# Side-chain swaps in a minibinder for a Reichenbachiella DUF4924 protein

The target, a DUF4924 domain-containing protein from Reichenbachiella, or possibly one domain of it: MTEQSNNISEYIISIYRKEDLMRAYHFDLEKFGTQVINFFPISDKEKLAEVNHYEEFMQQMKDQGIEEKGHLEEVNELVRTLSKLHDQLKADDENYYGVYQKALPFIENNMSHAKGAIRDEIQICLNGIYGFLLLKIAERIIEPEDQTMVDRFGDLLSLLSFKYEEMKGAN

The starting minibinder, 68 residues long: MRRRLRALRLSPDSSSRRLILAFFLDGENVDEILRMSDEAVDELIEDLQKALEPAVEDFAESFGIKVR

The two are predicted to dock like this:
């Protein structure tokens, strides 16, 4: 379930999906296995591996007390790391700052709606991209302005993730 | 440049259930989801829609987005 982790933002969003799937199925592993995993055209051995993975994932969520809301602490640490890089790049990288400026009006607007619940600019962008996937699976109409917001958040997160991986490669 | 997030490769107007499902559930392999029958895709996406409705509503409320 980590196949898309060569982009750190995609990895974070993949975990958000798993967290909400566990909540949506009320941490009922048998129901999730029957209604989701069994649909995959994979071997019985592979299906058992998926069930075991989700069982462990559910236990991690329970251990951290996030059954109803919130994110795994390991993922929160990654977001904090990305936020620190974001703050550095805003000051030091003209191209990054230009991409950031295009996203900024949407970031500011959503901070005002959050009422102090979310103050981190990168967390807002991640929530926006994940929410876009939620709207797509729900087959809701996405208005042009909302699509523009998602595009700006995506451009920023894509560049940030590229810089993060570049920095890791350089050690 | 392939650094763009995979979710953003979906067209704003795209309604292909198979692609949407593949992008939403892809933890292992998009190809496996793309090989599902049309009936399995429809059944799974409809089950997910029911299960995820509270998360969709919470997102829409948090971001001030109208859902219809």

The site is largely helical. Target Leu133, Leu134 and Ile137 form a hydrophobic patch, with Gly128 and Gly131 nearby, while Phe39, Phe40 and Pro41 form another. Polar target residues include Asp20, Gln35 and a charged loop from Glu139 to Glu143. The binder lays its long fourth helix across this surface, with its second helix alongside.

Every structure and binding effect described here is a computational prediction, not a measurement. Each variant is built from, and compared with, the best design so far, called the current lead.

## p.Phe23Gln and p.Asn29Met

Binder Phe23, in helix 2, and Asn29, in helix 3, have no steady hold on the target. With both swapped, the variant is expected to be a stronger binder and becomes the current lead. Met29 rests on target Phe40, while Gln23 grazes target Leu133 and Lys136. Binder Leu44 also reaches that phenylalanine, and binder Arg35 hydrogen-bonds to the backbone of target Pro41. Better nonpolar cover around the aromatic ring may explain the gain, though either swap could contribute.

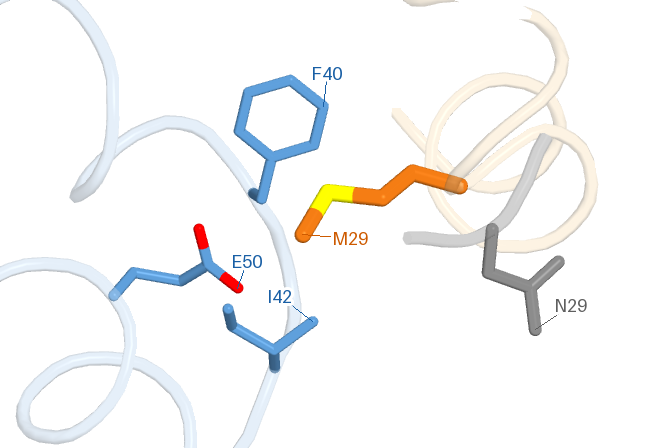
p.Asn29Met with target Phe40, Ile42 and Glu50; in close-ups the old side chain is gray, the new one orange and target residues blue. Each close-up shows one of several predicted models, with close polar atoms joined by dashes; the text counts only contacts that most of the models share.

## p.Pro12Tyr and p.Asp47Asn

In the current lead, the binder's loop residue Pro12 makes no lasting contact, and Asp47, in helix 4, skims target Tyr25, Gln35 and Phe39. A much weaker binder is expected, so the pair is dropped. Tyr12 hydrogen-bonds to target Glu139 and Asn47 meets target Gln35, but the pose shifts and binder Phe24 loses target Leu21, Leu133 and its hydrogen bond to target Arg17. Removing a rigid proline may let the loop unsettle helix 2.

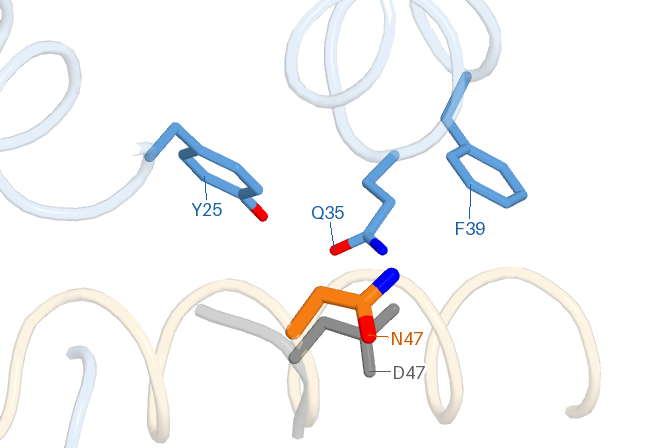
p.Asp47Asn beside target Tyr25, Gln35 and Phe39.

## p.Ile20Val and p.Leu25Phe

In binder helix 2, Ile20 lies against target Lys136 and Ile137, and Leu25 against target Phe40. This variant is expected to bind far more weakly and is discarded. Phe25 keeps its partner, but Val20 retains only Ile137. The salt bridge from binder Arg17 to target Glu139 disappears, and binder Phe24 leaves target Leu133. The shorter valine may seat the helix differently.

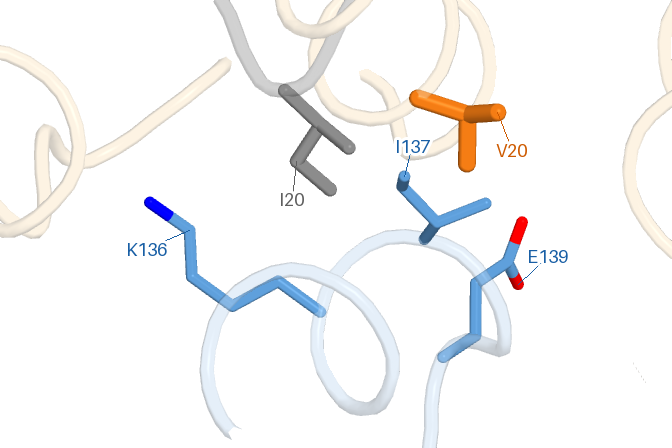
p.Ile20Val with target Lys136, Ile137 and Glu139.

## p.Asp47Asn and p.Ala55Ser

Binder Asp47 again starts from light contact with target Tyr25, Gln35 and Phe39, while Ala55, further along helix 4, touches target Leu134. The result is expected to be a stronger binder, and both swaps are carried forward. Asn47 hydrogen-bonds to the backbone of target Gln35; its amide can donate a hydrogen, which a carboxylate cannot. Ser55 keeps Leu134 and adds a hydrogen bond to target Asp20. Both bonds plausibly help, and the earlier loss with Asn47 now looks more attributable to Tyr12.

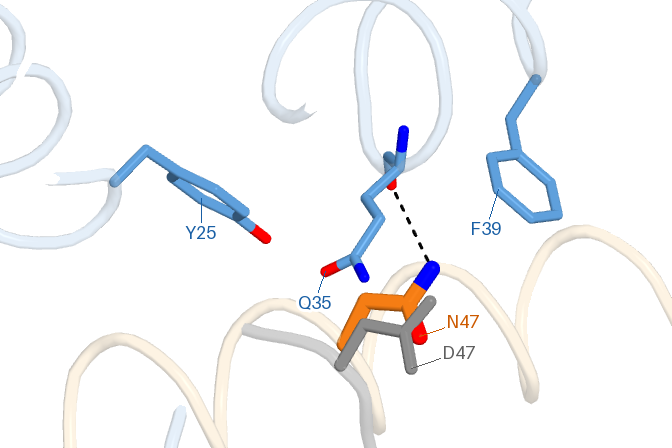
p.Asp47Asn near target Tyr25, Gln35 and Phe39.

## p.Arg9Lys and p.Glu43Lys

Binder Arg9 occupies a loop with no regular target partner, and Glu43, in helix 4, leans on target Phe39. Expected binding is about unchanged, and the current lead stays. Lys9 remains unengaged, while Lys43 meets the same ring. That contact probably uses the side chain's methylene groups, leaving its charge unimportant.

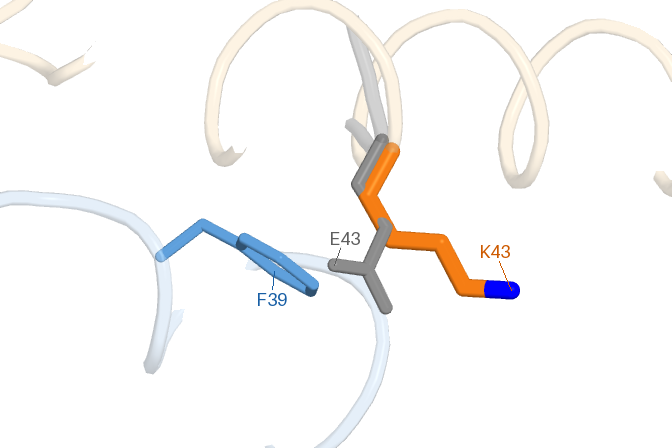
p.Glu43Lys against target Phe39.

## p.Leu44Met and p.Ala51Phe

From binder helix 4, Leu44 nestles among target Val36, Phe39 and Phe40, and Ala51 faces target Tyr25. The swaps yield what is expected to be a much weaker binder, and neither is kept. Met44 holds only Val36, Phe51 meets target Ala24, and binder Arg35 and Asn47 lose their hydrogen bonds to the target backbone. Methionine may fit less snugly, or the added ring may wedge the surfaces apart.

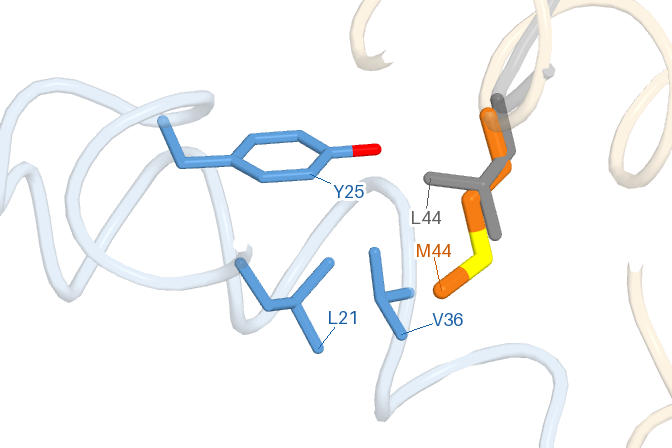
p.Leu44Met with target Leu21, Tyr25 and Val36, the old binder laid onto the new pose.

## p.Phe59Trp and p.Ser62Gly

Late in binder helix 4, Phe59 covers target Gly128, Gly131 and Leu135, while Ser62 brushes target Asn110 and His113. The variant is expected to be a weaker binder and is set aside. Trp59 sits instead on target Asn127, Gly131 and Leu134, and Gly62 remains marginal. The hollow left by the target's glycines may suit a phenyl ring better than an indole, and glycine may also loosen the binder's helix.

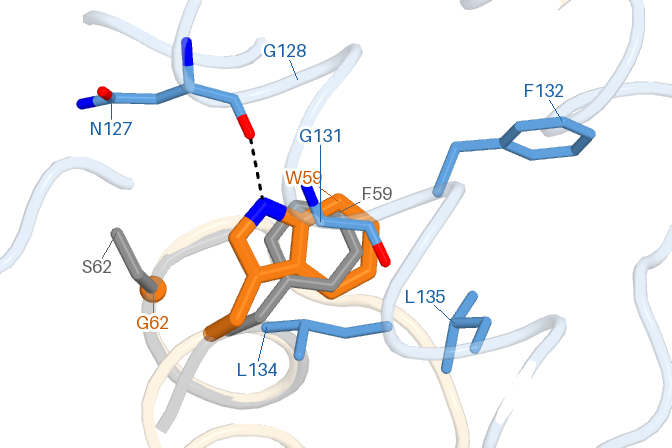
p.Phe59Trp and p.Ser62Gly with target Asn127, Gly128, Gly131, Leu134 and Leu135.

## p.Leu44Gly and p.Ile45Ser

Binder Leu44 engages target Val36, Phe39 and Phe40, and its neighbour Ile45 touches target Ile137. Far weaker binding is expected, leaving the current lead in place. Neither small replacement keeps a steady contact, and binder Arg35 releases target Pro41. New contacts near the binder's first loop apparently cannot repay the lost hydrophobic burial.

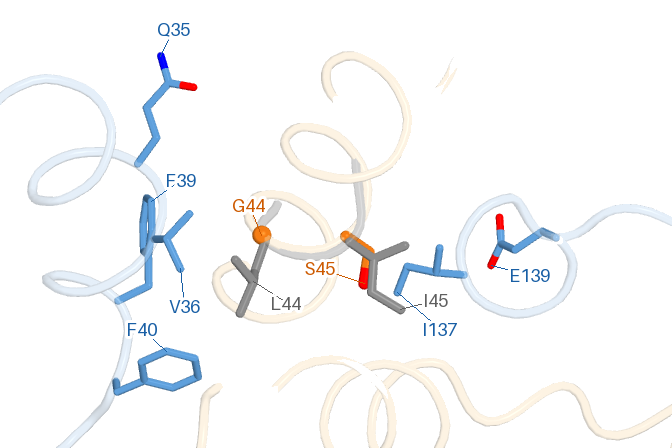
p.Leu44Gly and p.Ile45Ser with target Val36, Phe39, Phe40 and Ile137.

## p.Leu25Phe and p.Arg68Lys

Binder Leu25 rests on target Phe40, and the terminal Arg68 only skims target Arg140 and Ile141 in the current lead. This variant is expected to be neither a stronger nor a weaker binder and is not adopted. Phe25 keeps Phe40, and Lys68 forms a salt bridge with target Glu143, perhaps too exposed to add much. The apparent tolerance of Phe25 points to Val20 as the likelier cause of the earlier loss.

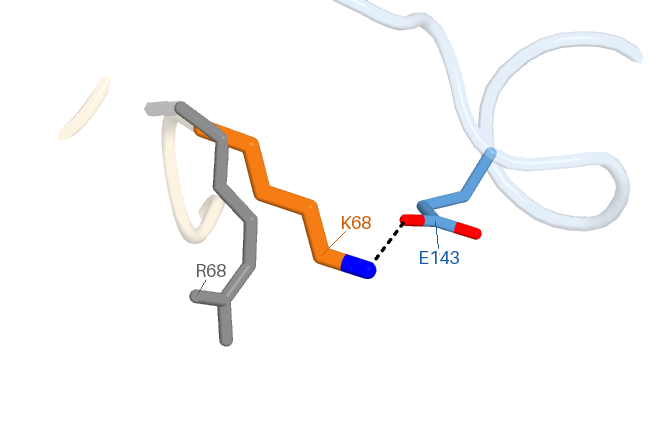
p.Arg68Lys with target Glu143.

## p.Leu21Ala and p.Leu48Ile

Binder Leu21, in helix 2, grazes target Ile137, while Leu48, in helix 4, sits firmly against it. The expectation is a weaker binder, so the pair is rejected. Ala21 stays peripheral, and Ile48 only brushes target Tyr25, Val36 and Ile137. Branching closer to the backbone may deny isoleucine the fit of leucine, although trimming Leu21 could also matter.

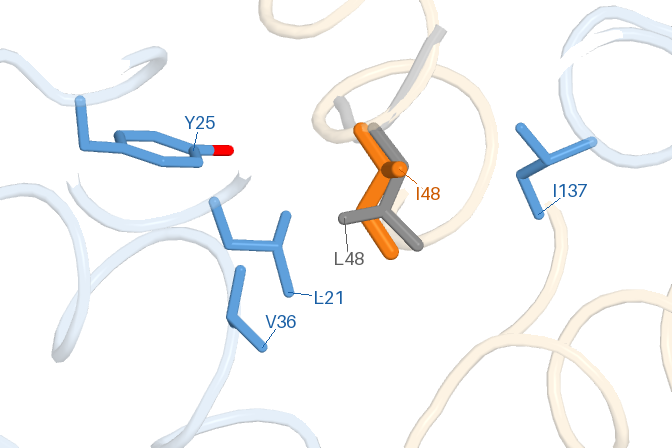
p.Leu48Ile among target Leu21, Tyr25, Val36 and Ile137.

## p.Glu28Trp and p.Phe59Ser

Binder Glu28, in helix 3, hardly reaches target Glu3, whereas Phe59 lies over target Gly128, Gly131 and Leu135. Together the swaps are expected to weaken binding and are left behind. Trp28 finds target Phe40 and Glu50, but Ser59 merely skims target Gly131 and Leu134, and binder Phe63 loses target Ile124 and Met149. Emptying the hollow probably costs more than the tryptophan supplies.

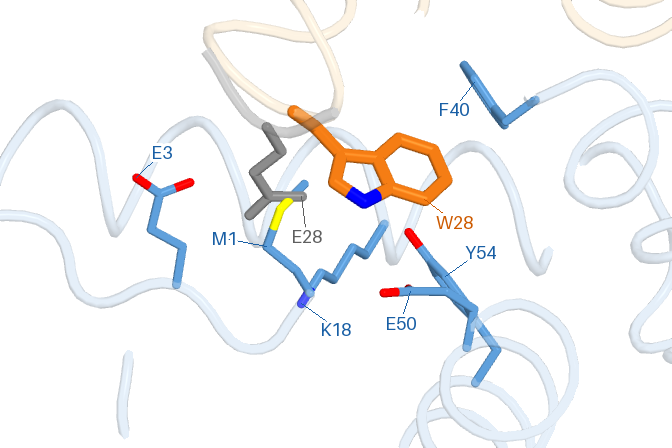
p.Glu28Trp with target Glu3, Phe40 and Glu50.

## p.Leu48Lys and p.Phe63Tyr

Binder Leu48 contacts target Ile137, and Phe63, at the end of helix 4, is surrounded by target Asn110, Ile124, Asn127, Gly128 and Met149. This variant is expected to be a far weaker binder and goes no further. It cannot be placed reliably on the target, so its contacts are unknown. A buried charge at binder position 48 or a crowded hydroxyl at 63 could be responsible.

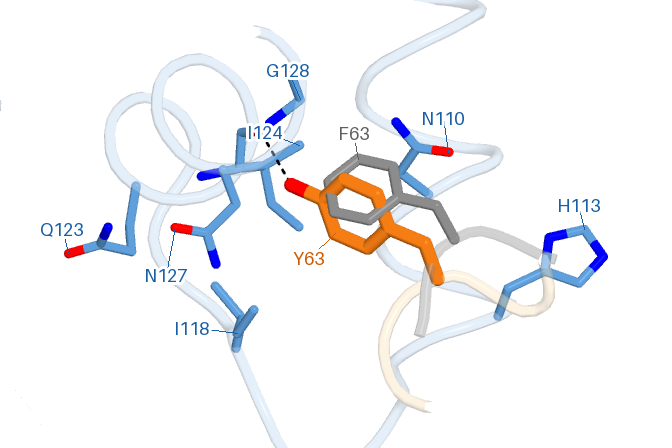
p.Phe63Tyr with target Asn110, Ile124, Asn127 and Gly128.

## p.Glu28Gln and p.Ser55Val

Binder Glu28 sits at the fringe near target Glu3, while Ser55 touches target Leu134 and hydrogen-bonds to target Asp20. Weaker binding is expected, and the current lead stands. Gln28 just reaches target Met1. Val55 touches both of serine's partners but cannot supply the hydrogen bond, a plausible cost beside a carboxylate. Binder Arg35 also loses target Pro41.

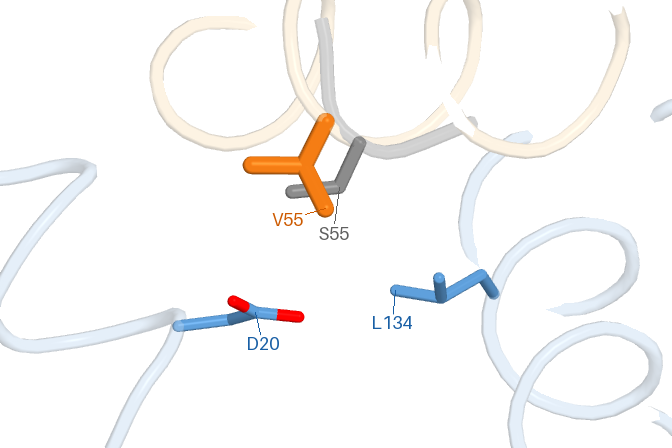
p.Ser55Val with target Asp20 and Leu134.

## p.Asn47Phe and p.Leu52Pro

In binder helix 4, Asn47 hydrogen-bonds to the backbone of target Gln35, and Leu52 lies between target Leu21 and Leu134. Expected binding falls sharply, and both swaps are abandoned. No dependable bound arrangement emerges. Proline lacks the backbone hydrogen a helix needs and may kink this one, while phenylalanine cannot replace the asparagine's hydrogen bond.

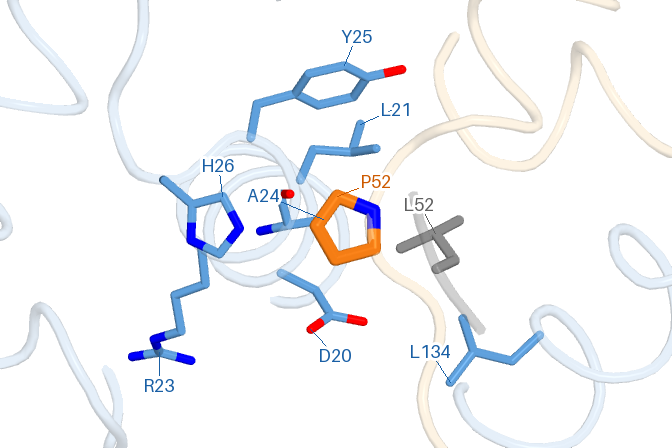
p.Leu52Pro with target Asp20, Leu21, Tyr25 and Leu134, the variant laid onto the earlier design's pose.

## p.Leu44Ile and p.Phe63His

Binder Leu44 spans target Val36, Phe39 and Phe40, while Phe63 fills the pocket around target Ile124, Gly128 and Met149. The variant is expected to be a much weaker binder and is passed over. The pose moves, Ile44 keeps only Phe39, and His63 just grazes target Asn110 and His113. Altered branching and a smaller, more polar ring may loosen the helix near both ends.

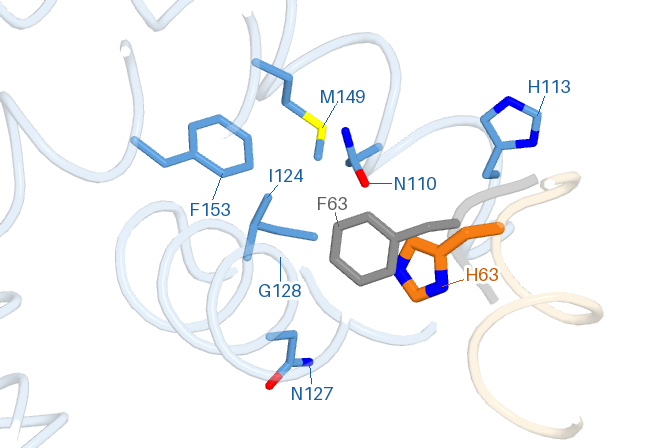
p.Phe63His with target Asn110, His113, Ile124, Gly128 and Met149.

## p.Leu10Ser and p.Val67Leu

Binder Leu10 has no steady partner in the current lead, and Val67, in the tail, touches target Arg140. A stronger binder is expected, and this variant takes over as the current lead. Ser10 stays unengaged and Leu67 meets the same arginine, so the contacts do not explain the gain.

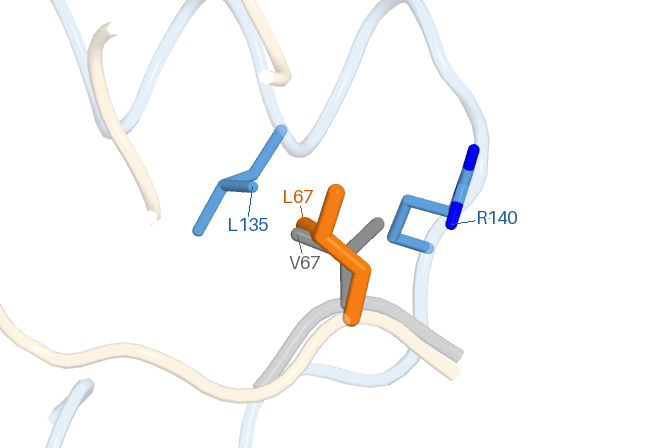
p.Val67Leu with target Leu135 and Arg140.

## p.Leu8Ile and p.Glu32Ala

Binder Leu8, in helix 1, has no persistent contact, while Glu32, in helix 3, lies along target Pro41 and Ile42. The pair is expected to weaken binding greatly and is not retained. Ile8 remains free of the target, but the pose shifts, bringing Ala32 to target Phe39 and Phe40. Binder Leu25 leaves that Phe40, and binder Arg35 loses its hydrogen bond to target Pro41. Glutamate's length may help position helix 3.

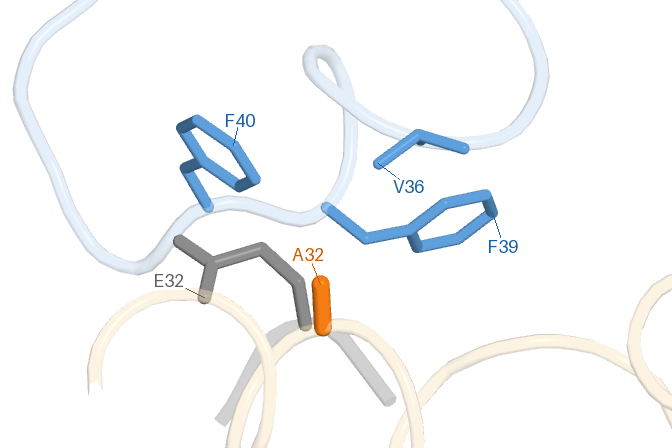
p.Glu32Ala with target Val36, Phe39 and Phe40, the old binder laid onto the new pose.

## p.Glu32Asp and p.Leu48Thr

Binder Glu32 reaches target Pro41 and Ile42, and Leu48 meets target Ile137. This variant is expected to be a weaker binder, so the current lead remains. Asp32 keeps the charge but reaches only Pro41, while Thr48 still touches Ile137 with less nonpolar surface. Either shortening could account for the loss.

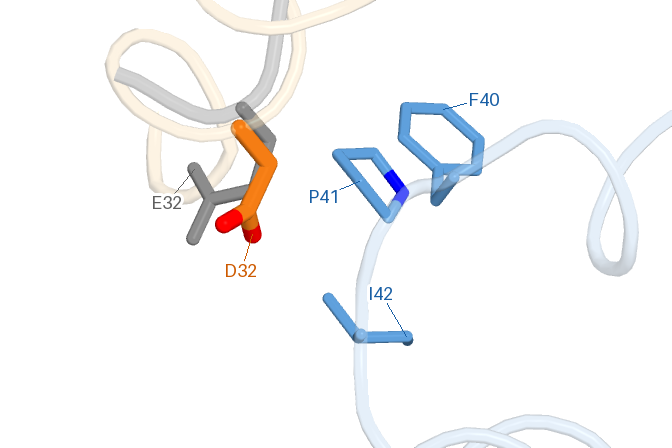
p.Glu32Asp with target Phe40, Pro41 and Ile42.

## The resulting design

The best design overall carries p.Leu10Ser, p.Phe23Gln, p.Asn29Met, p.Asp47Asn, p.Ala55Ser and p.Val67Leu. It is expected to be a far stronger binder than the start, with a confidently predicted interface.

Its sequence: MRRRLRALRSSPDSSSRRLILAQFLDGEMVDEILRMSDEAVDELIENLQKALEPSVEDFAESFGIKLR

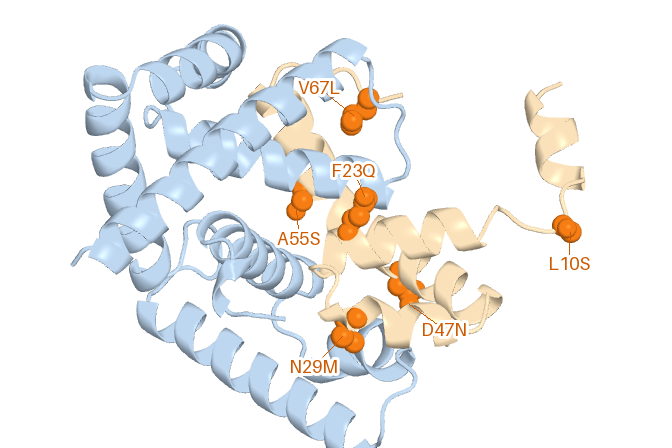
The whole final complex, with the target pale blue, the binder pale orange and side chains that differ from the start as orange spheres.

## What this target wants from a binder

Because the swaps come in pairs, preferences at single positions remain inferences. The predictions favor an unbroken fourth helix with closely fitted hydrophobic side chains: binder Leu44 at target Val36, Phe39 and Phe40, Ile45 and Leu48 at target Ile137, and Leu52 at target Leu21 and Leu134. Binder Phe59 suits the hollow over the target's glycines, and Phe63 the pocket beside it. From helix 2, binder Ile20 and Phe24 also cover target Ile137.

Around this core, the predictions favor binder Met29 on target Phe40, the reach of Glu32 along target Pro41 and Ile42, and hydrogen-bond donors at binder positions 47 and 55 for the backbone of target Gln35 and for target Asp20. Binder positions 9, 25, 43 and 68 appear tolerant of the swaps tried.

The predictions disfavor shrinking, rebranching or adding polarity to the hydrophobic anchors. They also caution against bulky rings at binder positions 12 and 51, tryptophan at 59 and proline within the long helix.